# Designing a nanobody against an ESAT-6-like protein

Target, an ESAT-6-like protein from Bacillota: MAEMQIQADPAKLRKIAGDVGSCHKNLLNNLQSSKSQVDSLKGVWTGEAATTFSSSFQKLLDKCDESLKTVAKLENALYESADSYERNEKAVQNEASKLPKLPNNMMR

Starting nanobody, numbered sequentially along its chain: QVQLVESGGGVVQTGDSLMLSCTVSGHTASKYSMGWFRQTPRKQREFVAAINRGGRTTIYGNSVKGRFTVSRDNAKNMVYLRMNSLKPEDTAVYFCAVASEEGYLDDDPDDFSYWGQGTQVTVSS

Structure prediction before any mutation:
Amino acid sequence: MAEMQIQADPAKLRKIAGDVGSCHKNLLNNLQSSKSQVDSLKGVWTGEAATTFSSSFQKLLDKCDESLKTVAKLENALYESADSYERNEKAVQNEASKLPKLPNNMMR
Amino acid sequence: QVQLVESGGGVVQTGDSLMLSCTVSGHTASKYSMGWFRQTPRKQREFVAAINRGGRTTIYGNSVKGRFTVSRDNAKNMVYLRMNSLKPEDTAVYFCAVASEEGYLDDDPDDFSYWGQGTQVTVSS
Repeated sequence: MAEMQIQADPAKLRKIAGDVGSCHKNLLNNLQSSKSQVDSLKGVWTGEAATTFSSSFQKLLDKCDESLKTVAKLENALYESADSYERNEKAVQNEASKLPKLPNNMMR
Repeated sequence: QVQLVESGGGVVQTGDSLMLSCTVSGHTASKYSMGWFRQTPRKQREFVAAINRGGRTTIYGNSVKGRFTVSRDNAKNMVYLRMNSLKPEDTAVYFCAVASEEGYLDDDPDDFSYWGQGTQVTVSS
């Protein structure tokens, strides 16, 4: 089993999921910071060009919001995959424990 | 059977904070994502926040992002919504809901099976 190297590694999947979650949080913080900076322009920039920019920026924020939700759903799917592999590994091990021990490590 | 009871609603002022609680009855609730939605009389039900069954992953509606925080305590079968910097636009009936499938994290109300009766939040100007 250990030498096959093709088995999923639930711990690595959870590590990747955590990294995706951190990336999601950082992207969210960066978007909120950018929104604050653009909002501060409203205090010193007015007129039709400023209104058009604000509208376009809001459309960009809306698109980024959908992408952030997708990243969060990916994070969840990675945790679910890790849990699924762990359940399958335990099920296979439970069935294996019902078999007589084989003397494989004795030169098979 | 899953039953959901929201509490913590009330009348508050603009800028205030409020925490809603949802008590979930049913041993399988911890296997499912939980969501918060809100409804005003003239609009379709709006997604507010969701949290996956492990509590690790959250998603938020655009209008509440950065102000609201969803959390859960599976040992107590409770789900929470902390609402900061409340605005008059947040005035609504708030519902908690249980996702239809284990492990599914979504923001579409059609993907939720069980709903609470709702709690009213009113934010005065």

All structures and binding outcomes here are computed rather than measured, so they may be mistaken.

## CDR2 and the target's helical face

Q: Can the T58I variant out-bind the starting design in the predictions?

A: No, it is predicted to tie. At this CDR2 position, threonine and isoleucine alike only graze target H24 and A72, so the greasier side chain probably has little to bury against. The starting design remains the baseline, the best design so far, on which each trial builds.

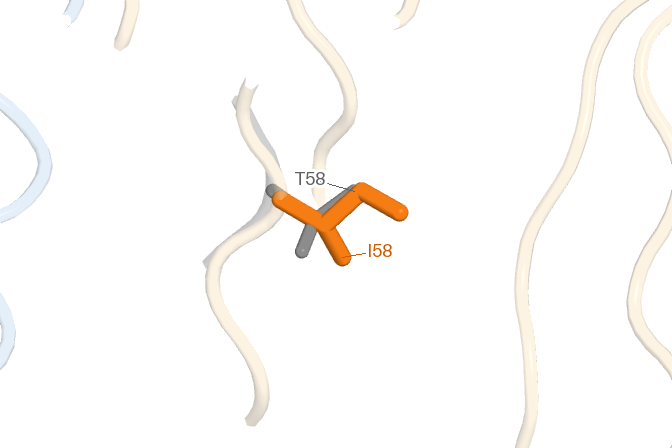
T58I is shown with the old side chain gray and the new one orange, while target residues, blue in other close-ups, are too distant to be drawn. Here and below, any dashes link polar atoms that lie close in one sampled model; the text counts only contacts that most of the models share.

Q: Would T57A+T58P+D111E be a stronger or a weaker candidate for binding the target?

A: Stronger, by prediction. Binder T57 rests against target A72 and E75, whereas A57 rests against E75 and N76, and binder N52 now also packs against that asparagine. Binder P58 still only skims the target, and CDR3 position 111 has no steady contact before or after. CDR2 may settle closer to target N76, but no single change can take the credit. All three enter the baseline.

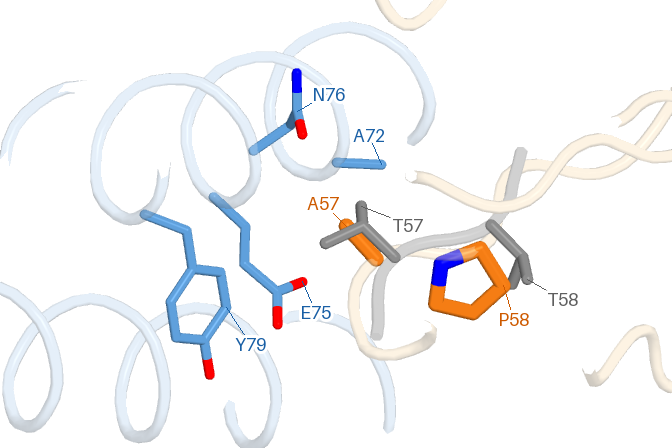
T57A+T58P is shown with target A72, E75, N76 and Y79.

Q: Does R56L hurt the nanobody's predicted binding?

A: Yes, severely. In the baseline, R56 of CDR2 lies against target Y79, but with leucine the nanobody cannot be placed reliably. Arginine's flat, charged tip pairs well with aromatic rings, and a shorter hydrocarbon may be a poor substitute.

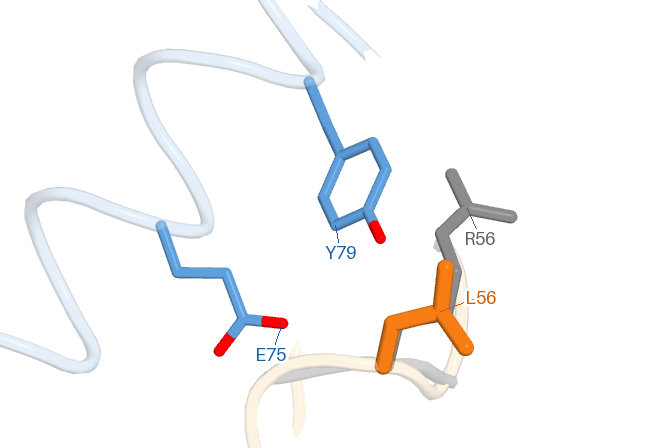
R56L is laid onto the baseline pose beside target E75 and Y79.

Q: Can you tell whether R56G affects how the nanobody binds?

A: It seems to: predicted binding weakens sharply, and no dependable pose emerges. Glycine removes the side chain that meets target Y79 and may also loosen the loop.

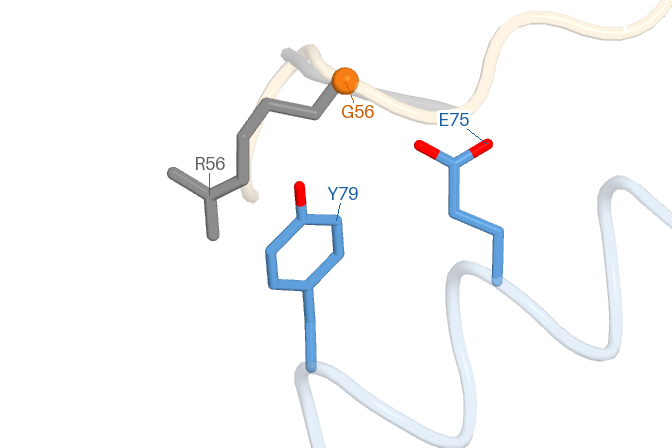
R56G is overlaid on the baseline pose with target E75 and Y79.

Q: Can R56K+I59R+Y104D out-bind the baseline?

A: No, it is predicted to fall far short, and its placement is uncertain. In the baseline, binder R56 meets target Y79, binder I59 meets target A72, and binder Y104 brushes target N76. Lysine keeps the charge at 56 but loses the flat tip, while arginine at 59 could bring positive charge near target K69. The trial cannot separate the three effects.

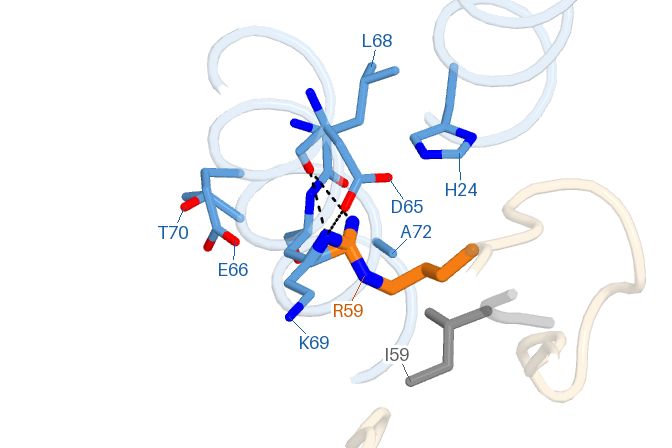
I59R is shown among target H24, D65, E66, L68, K69, T70 and A72.

## The loops facing target K69, K73 and N76

Q: Would D107I make a stronger or a weaker candidate?

A: Much weaker, the prediction suggests. D107 in CDR3 forms salt bridges with target K69 and K73, and the variant has no convincing bound arrangement. Isoleucine cannot pair with either lysine, which probably accounts for the loss.

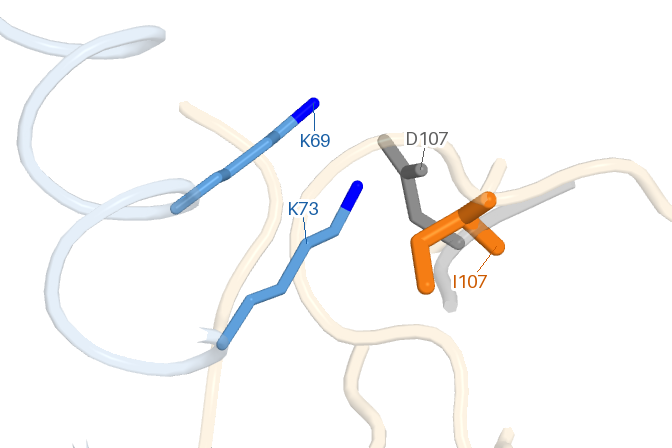
D107I is laid onto the baseline pose next to target K69 and K73.

Q: Is G103Y expected to hurt binding?

A: Yes, predicted binding suffers greatly. G103 in CDR3 hydrogen-bonds through its backbone to target N76, while the tyrosine variant finds no reliable pose. A backbone this close to the helix may leave no space for a ring.

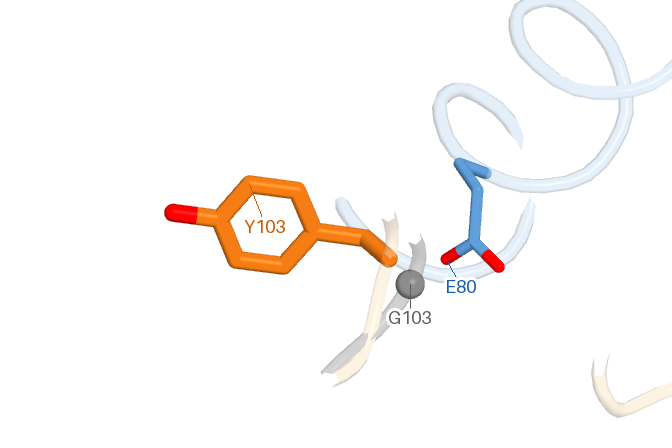
G103Y is shown with target E80.

Q: Does N52H have any effect on how the nanobody binds?

A: Apparently so: computed binding is far weaker. N52 in CDR2 both hydrogen-bonds to target N76 and packs against it. Histidine can also form hydrogen bonds, but its ring probably fits this spot poorly, though the variant's pose is too uncertain to confirm that.

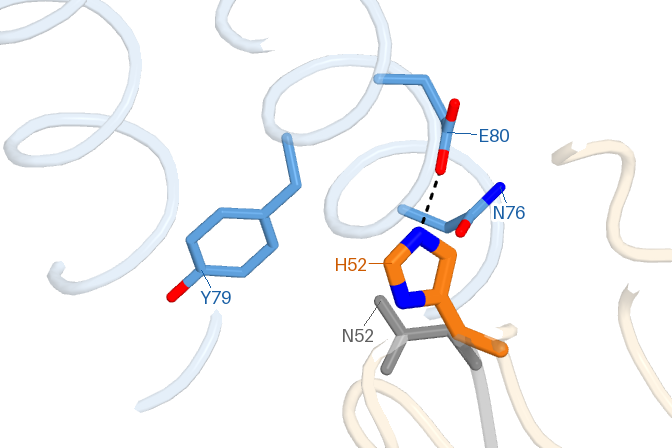
N52H is shown with target N76, Y79 and E80.

Q: Can the G103A variant bind better than the baseline?

A: No, it is predicted to fall short. Binder A103 keeps the backbone hydrogen bond to target N76 and adds contact with target E80. The extra contact brings no net benefit, suggesting that even a methyl group crowds the site or that the loop needs glycine's flexibility.

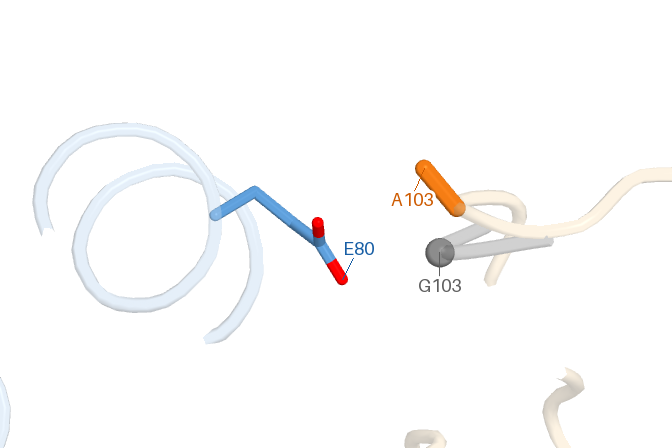
G103A is shown beside target E80.

Q: Would G103D strengthen or weaken the candidate?

A: It is expected to weaken it greatly. With no trustworthy pose, the fate of the backbone bond to target N76 is unknown. Aspartate adds both bulk and negative charge near target E80, which may be why it fares worse than alanine.

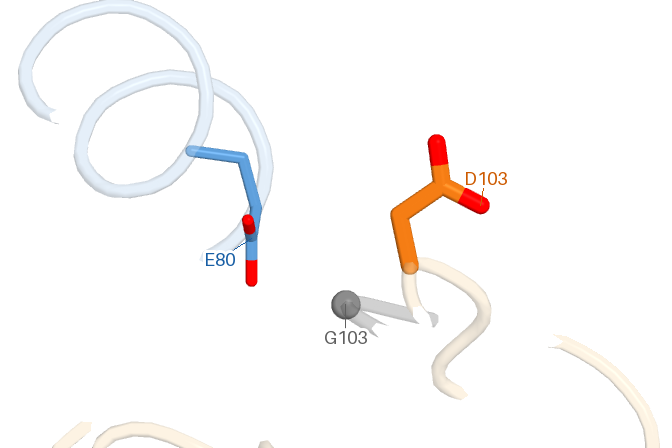
G103D is shown next to target E80.

Q: Does Y104T hurt the nanobody's binding?

A: No, it is predicted to help. Both residues make only glancing contact with target N76, but neighboring binder L105 gains packing against target A72. The benefit may be indirect, with a smaller, uncharged side chain letting CDR3 sit more snugly. Y104T joins the baseline.

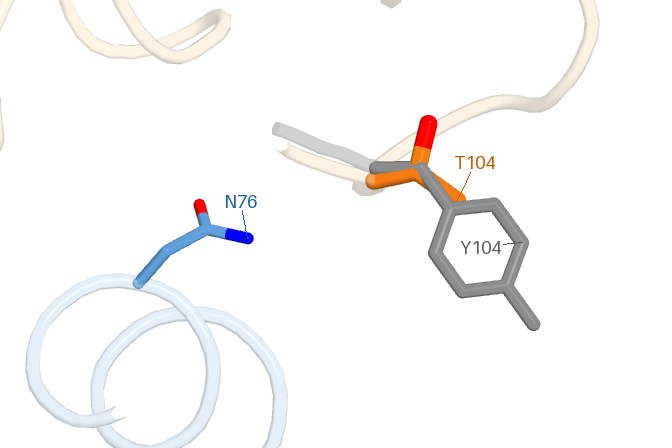
Y104T is shown with target N76.

## CDR2 and CDR3 around target A72 and N76

Q: Can you say whether R53S+I59L+L105A affects binding?

A: It appears to: modelled binding drops steeply, leaving no clear pose. In the baseline, binder R53 forms a salt bridge with target E80, although it also lies near the like-charged target R87. Binder I59 and L105 both touch target A72, and L105 also reaches target N76. Losing the bridge and disturbing the hydrophobic packing could each contribute.

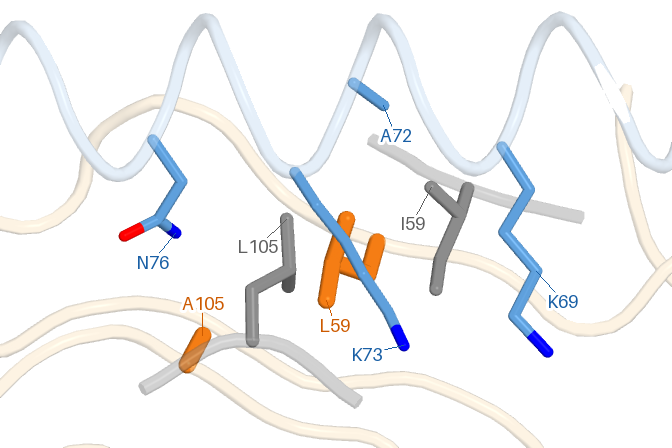
I59L+L105A is shown with target K69, A72, K73 and N76.

Q: Can the P58I variant out-bind the baseline?

A: Yes, in the prediction it can. Binder position 58 still only grazes target H24 and A72, but adjacent binder I59 gains packing against target K69 and K73, whose long carbon chains suit a hydrophobic partner. Since isoleucine ties with threonine in the first trial, the gain may reflect release from proline's rigid backbone, or depend on the other changes now present. P58I is carried forward.

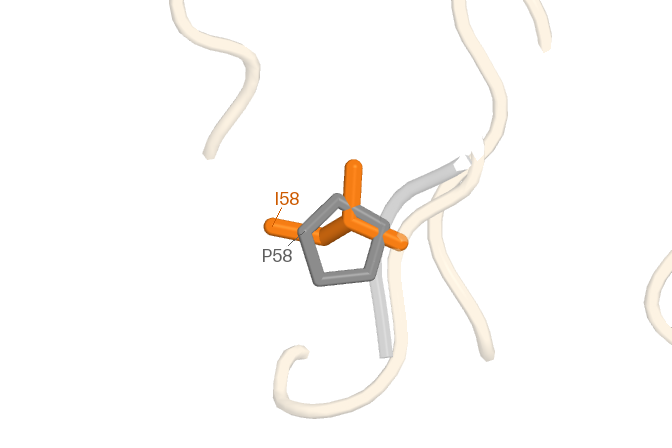
P58I is shown with no target residue near enough to be drawn.

Q: Would R53N+A57R+G103Q be a stronger or a weaker binder?

A: Far weaker, as computed, and without a reliable pose. Binder position 53 gives up the charge that pairs with target E80. Long side chains also replace binder A57, which sits against target E75 and N76, and binder G103, whose backbone bonds to that same N76. Lost charge pairing and crowding are both plausible causes.

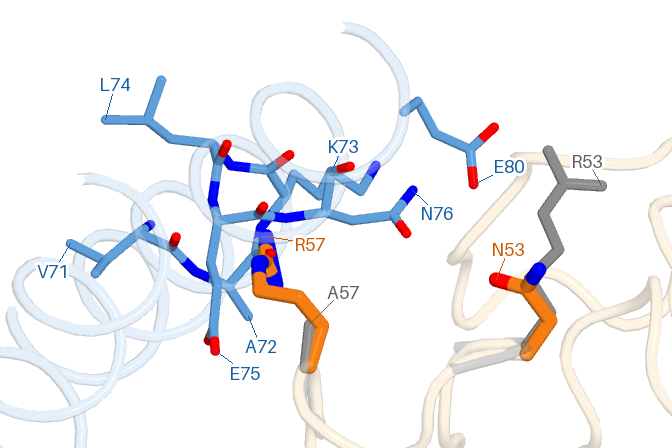
R53N+A57R is laid onto the baseline pose with target V71 through N76 and E80.

Q: Does N52K+R56M+G103L harm binding?

A: Yes, the predicted harm is large, and the complex cannot be modelled with confidence. The changes replace binder N52 and G103, both hydrogen-bonded to target N76, along with binder R56 against target Y79. Each position is sensitive when changed alone, so any of them could be responsible.

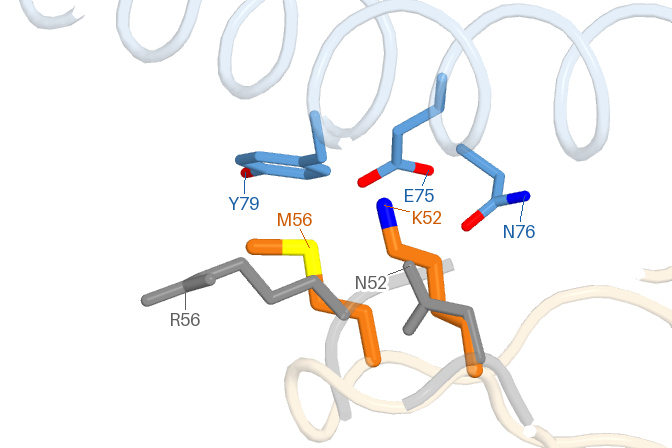
N52K+R56M is overlaid on the baseline pose with target E75, N76 and Y79.

Q: Does N52S+G103Y+D106Y make a difference to binding?

A: It seems to: predicted binding is much weaker, with no settled placement. The baseline's hydrogen bonds from binder N52 and G103 to target N76 are at risk, and tyrosine cannot reproduce binder D106's salt bridge to target K73. G103Y is very damaging alone, so this trial says little about the other two changes.

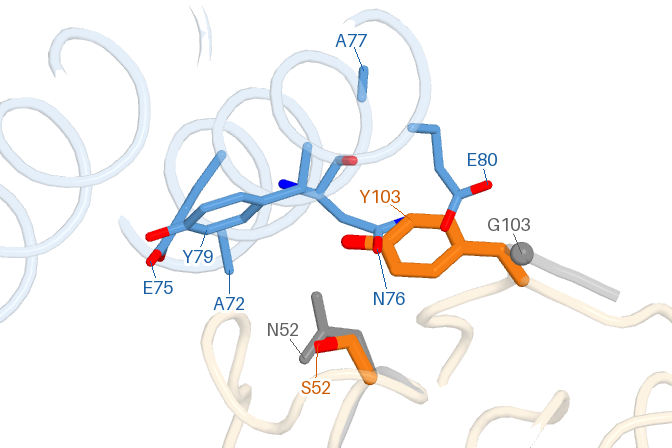
N52S+G103Y is laid onto the baseline pose with target A72, E75, N76, A77, Y79 and E80.

## CDR3 along the helix

Q: Can G103D+D106G+D107E outdo the baseline at binding?

A: No, it is predicted to trail far behind. Binder D103 retains the backbone bond to target N76 but presses against the like-charged target E80. Binder G106 loses the salt bridge to target K73 and hardly reaches it. Binder E107 keeps the packing and bridge to target K69 and adds a bridge to K73, yet approaches the acidic target E66. The new bridge apparently cannot offset the likely repulsions and the lost one.

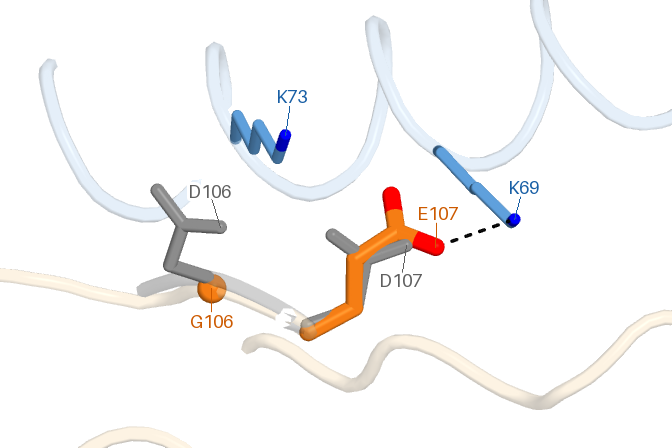
D106G+D107E is shown with target K69 and K73.

Q: Would T104S give a stronger or a weaker candidate?

A: Neither; its predicted binding is about the same. Serine, like threonine, only brushes target N76, consistent with a small, neutral residue being sufficient here. Binder Y60 gains contact with target L28 to no clear advantage, and the baseline keeps T104.

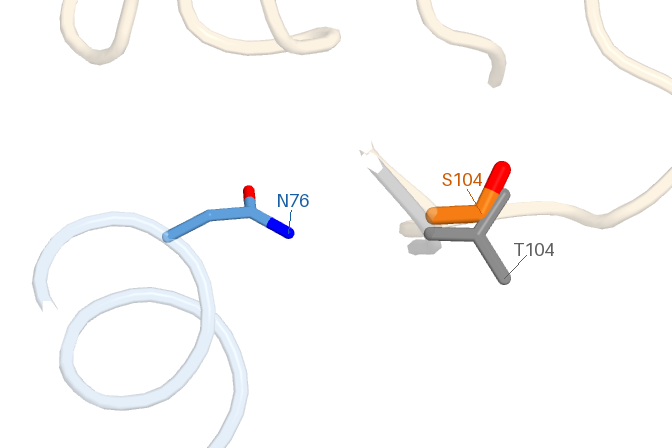
T104S is shown beside target N76.

## CDR2 at target Y79

Q: Does R56H hurt binding to the target?

A: Yes, predicted binding falls a long way. Histidine still lies against target Y79, but packing is lost between binder N52 and target N76, and between binder framework residue K65 and target L68. Touching the tyrosine seems insufficient, and arginine's reach or charge may help seat the whole nanobody.

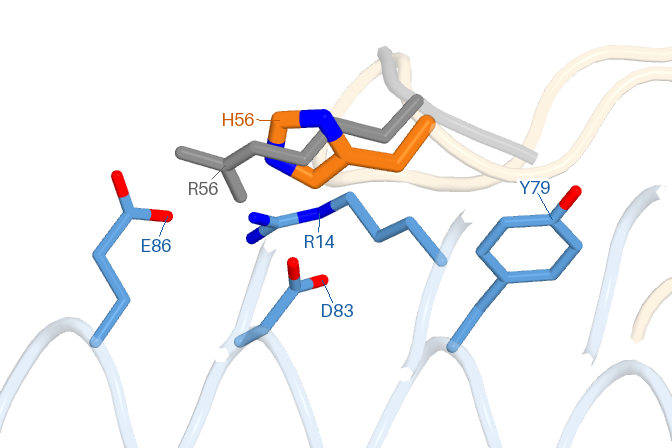
R56H is shown with the baseline binder laid onto the variant's pose, near target R14, Y79, D83 and E86.

## The interface as a whole

The best design overall carries T57A+T58I+Y104T+D111E relative to the start. It is predicted to bind far better than the starting nanobody, with moderate confidence in the modelled interface.

Its sequence: QVQLVESGGGVVQTGDSLMLSCTVSGHTASKYSMGWFRQTPRKQREFVAAINRGGRAIIYGNSVKGRFTVSRDNAKNMVYLRMNSLKPEDTAVYFCAVASEEGTLDDDPDEFSYWGQGTQVTVSS

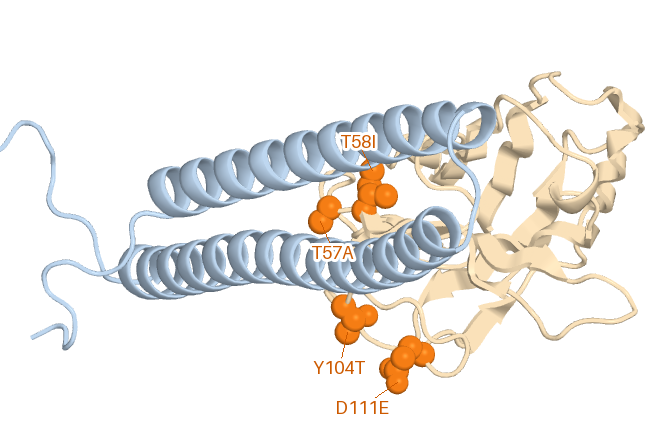
The final complex is shown with the target pale blue, the binder pale orange and the side chains that differ from the start as orange spheres.

The predictions favor a binder that fits closely around target N76, with hydrogen bonds from an asparagine at 52 and the backbone of a glycine at 103. They favor arginine at binder position 56 against target Y79, and aspartate at 107 facing target K69. Binder R53 and D106 add salt bridges to target E80 and K73 respectively, while binder I59 and L105 supply hydrophobic packing, although these four are tested only in combined changes. Binder framework residues N62 and K65 meet target D65 and are never varied.

Beside these contacts, the favored design has a small alanine at 57, isoleucine in preference to proline at 58, and threonine at 104, where serine does about as well. Positions 58 and 104 scarcely touch the target and seem to act through their neighbors. The predictions argue against adding a side chain at binder position 103, replacing R56, putting histidine at 52, or trading the negative charge at 107 for a hydrophobic group.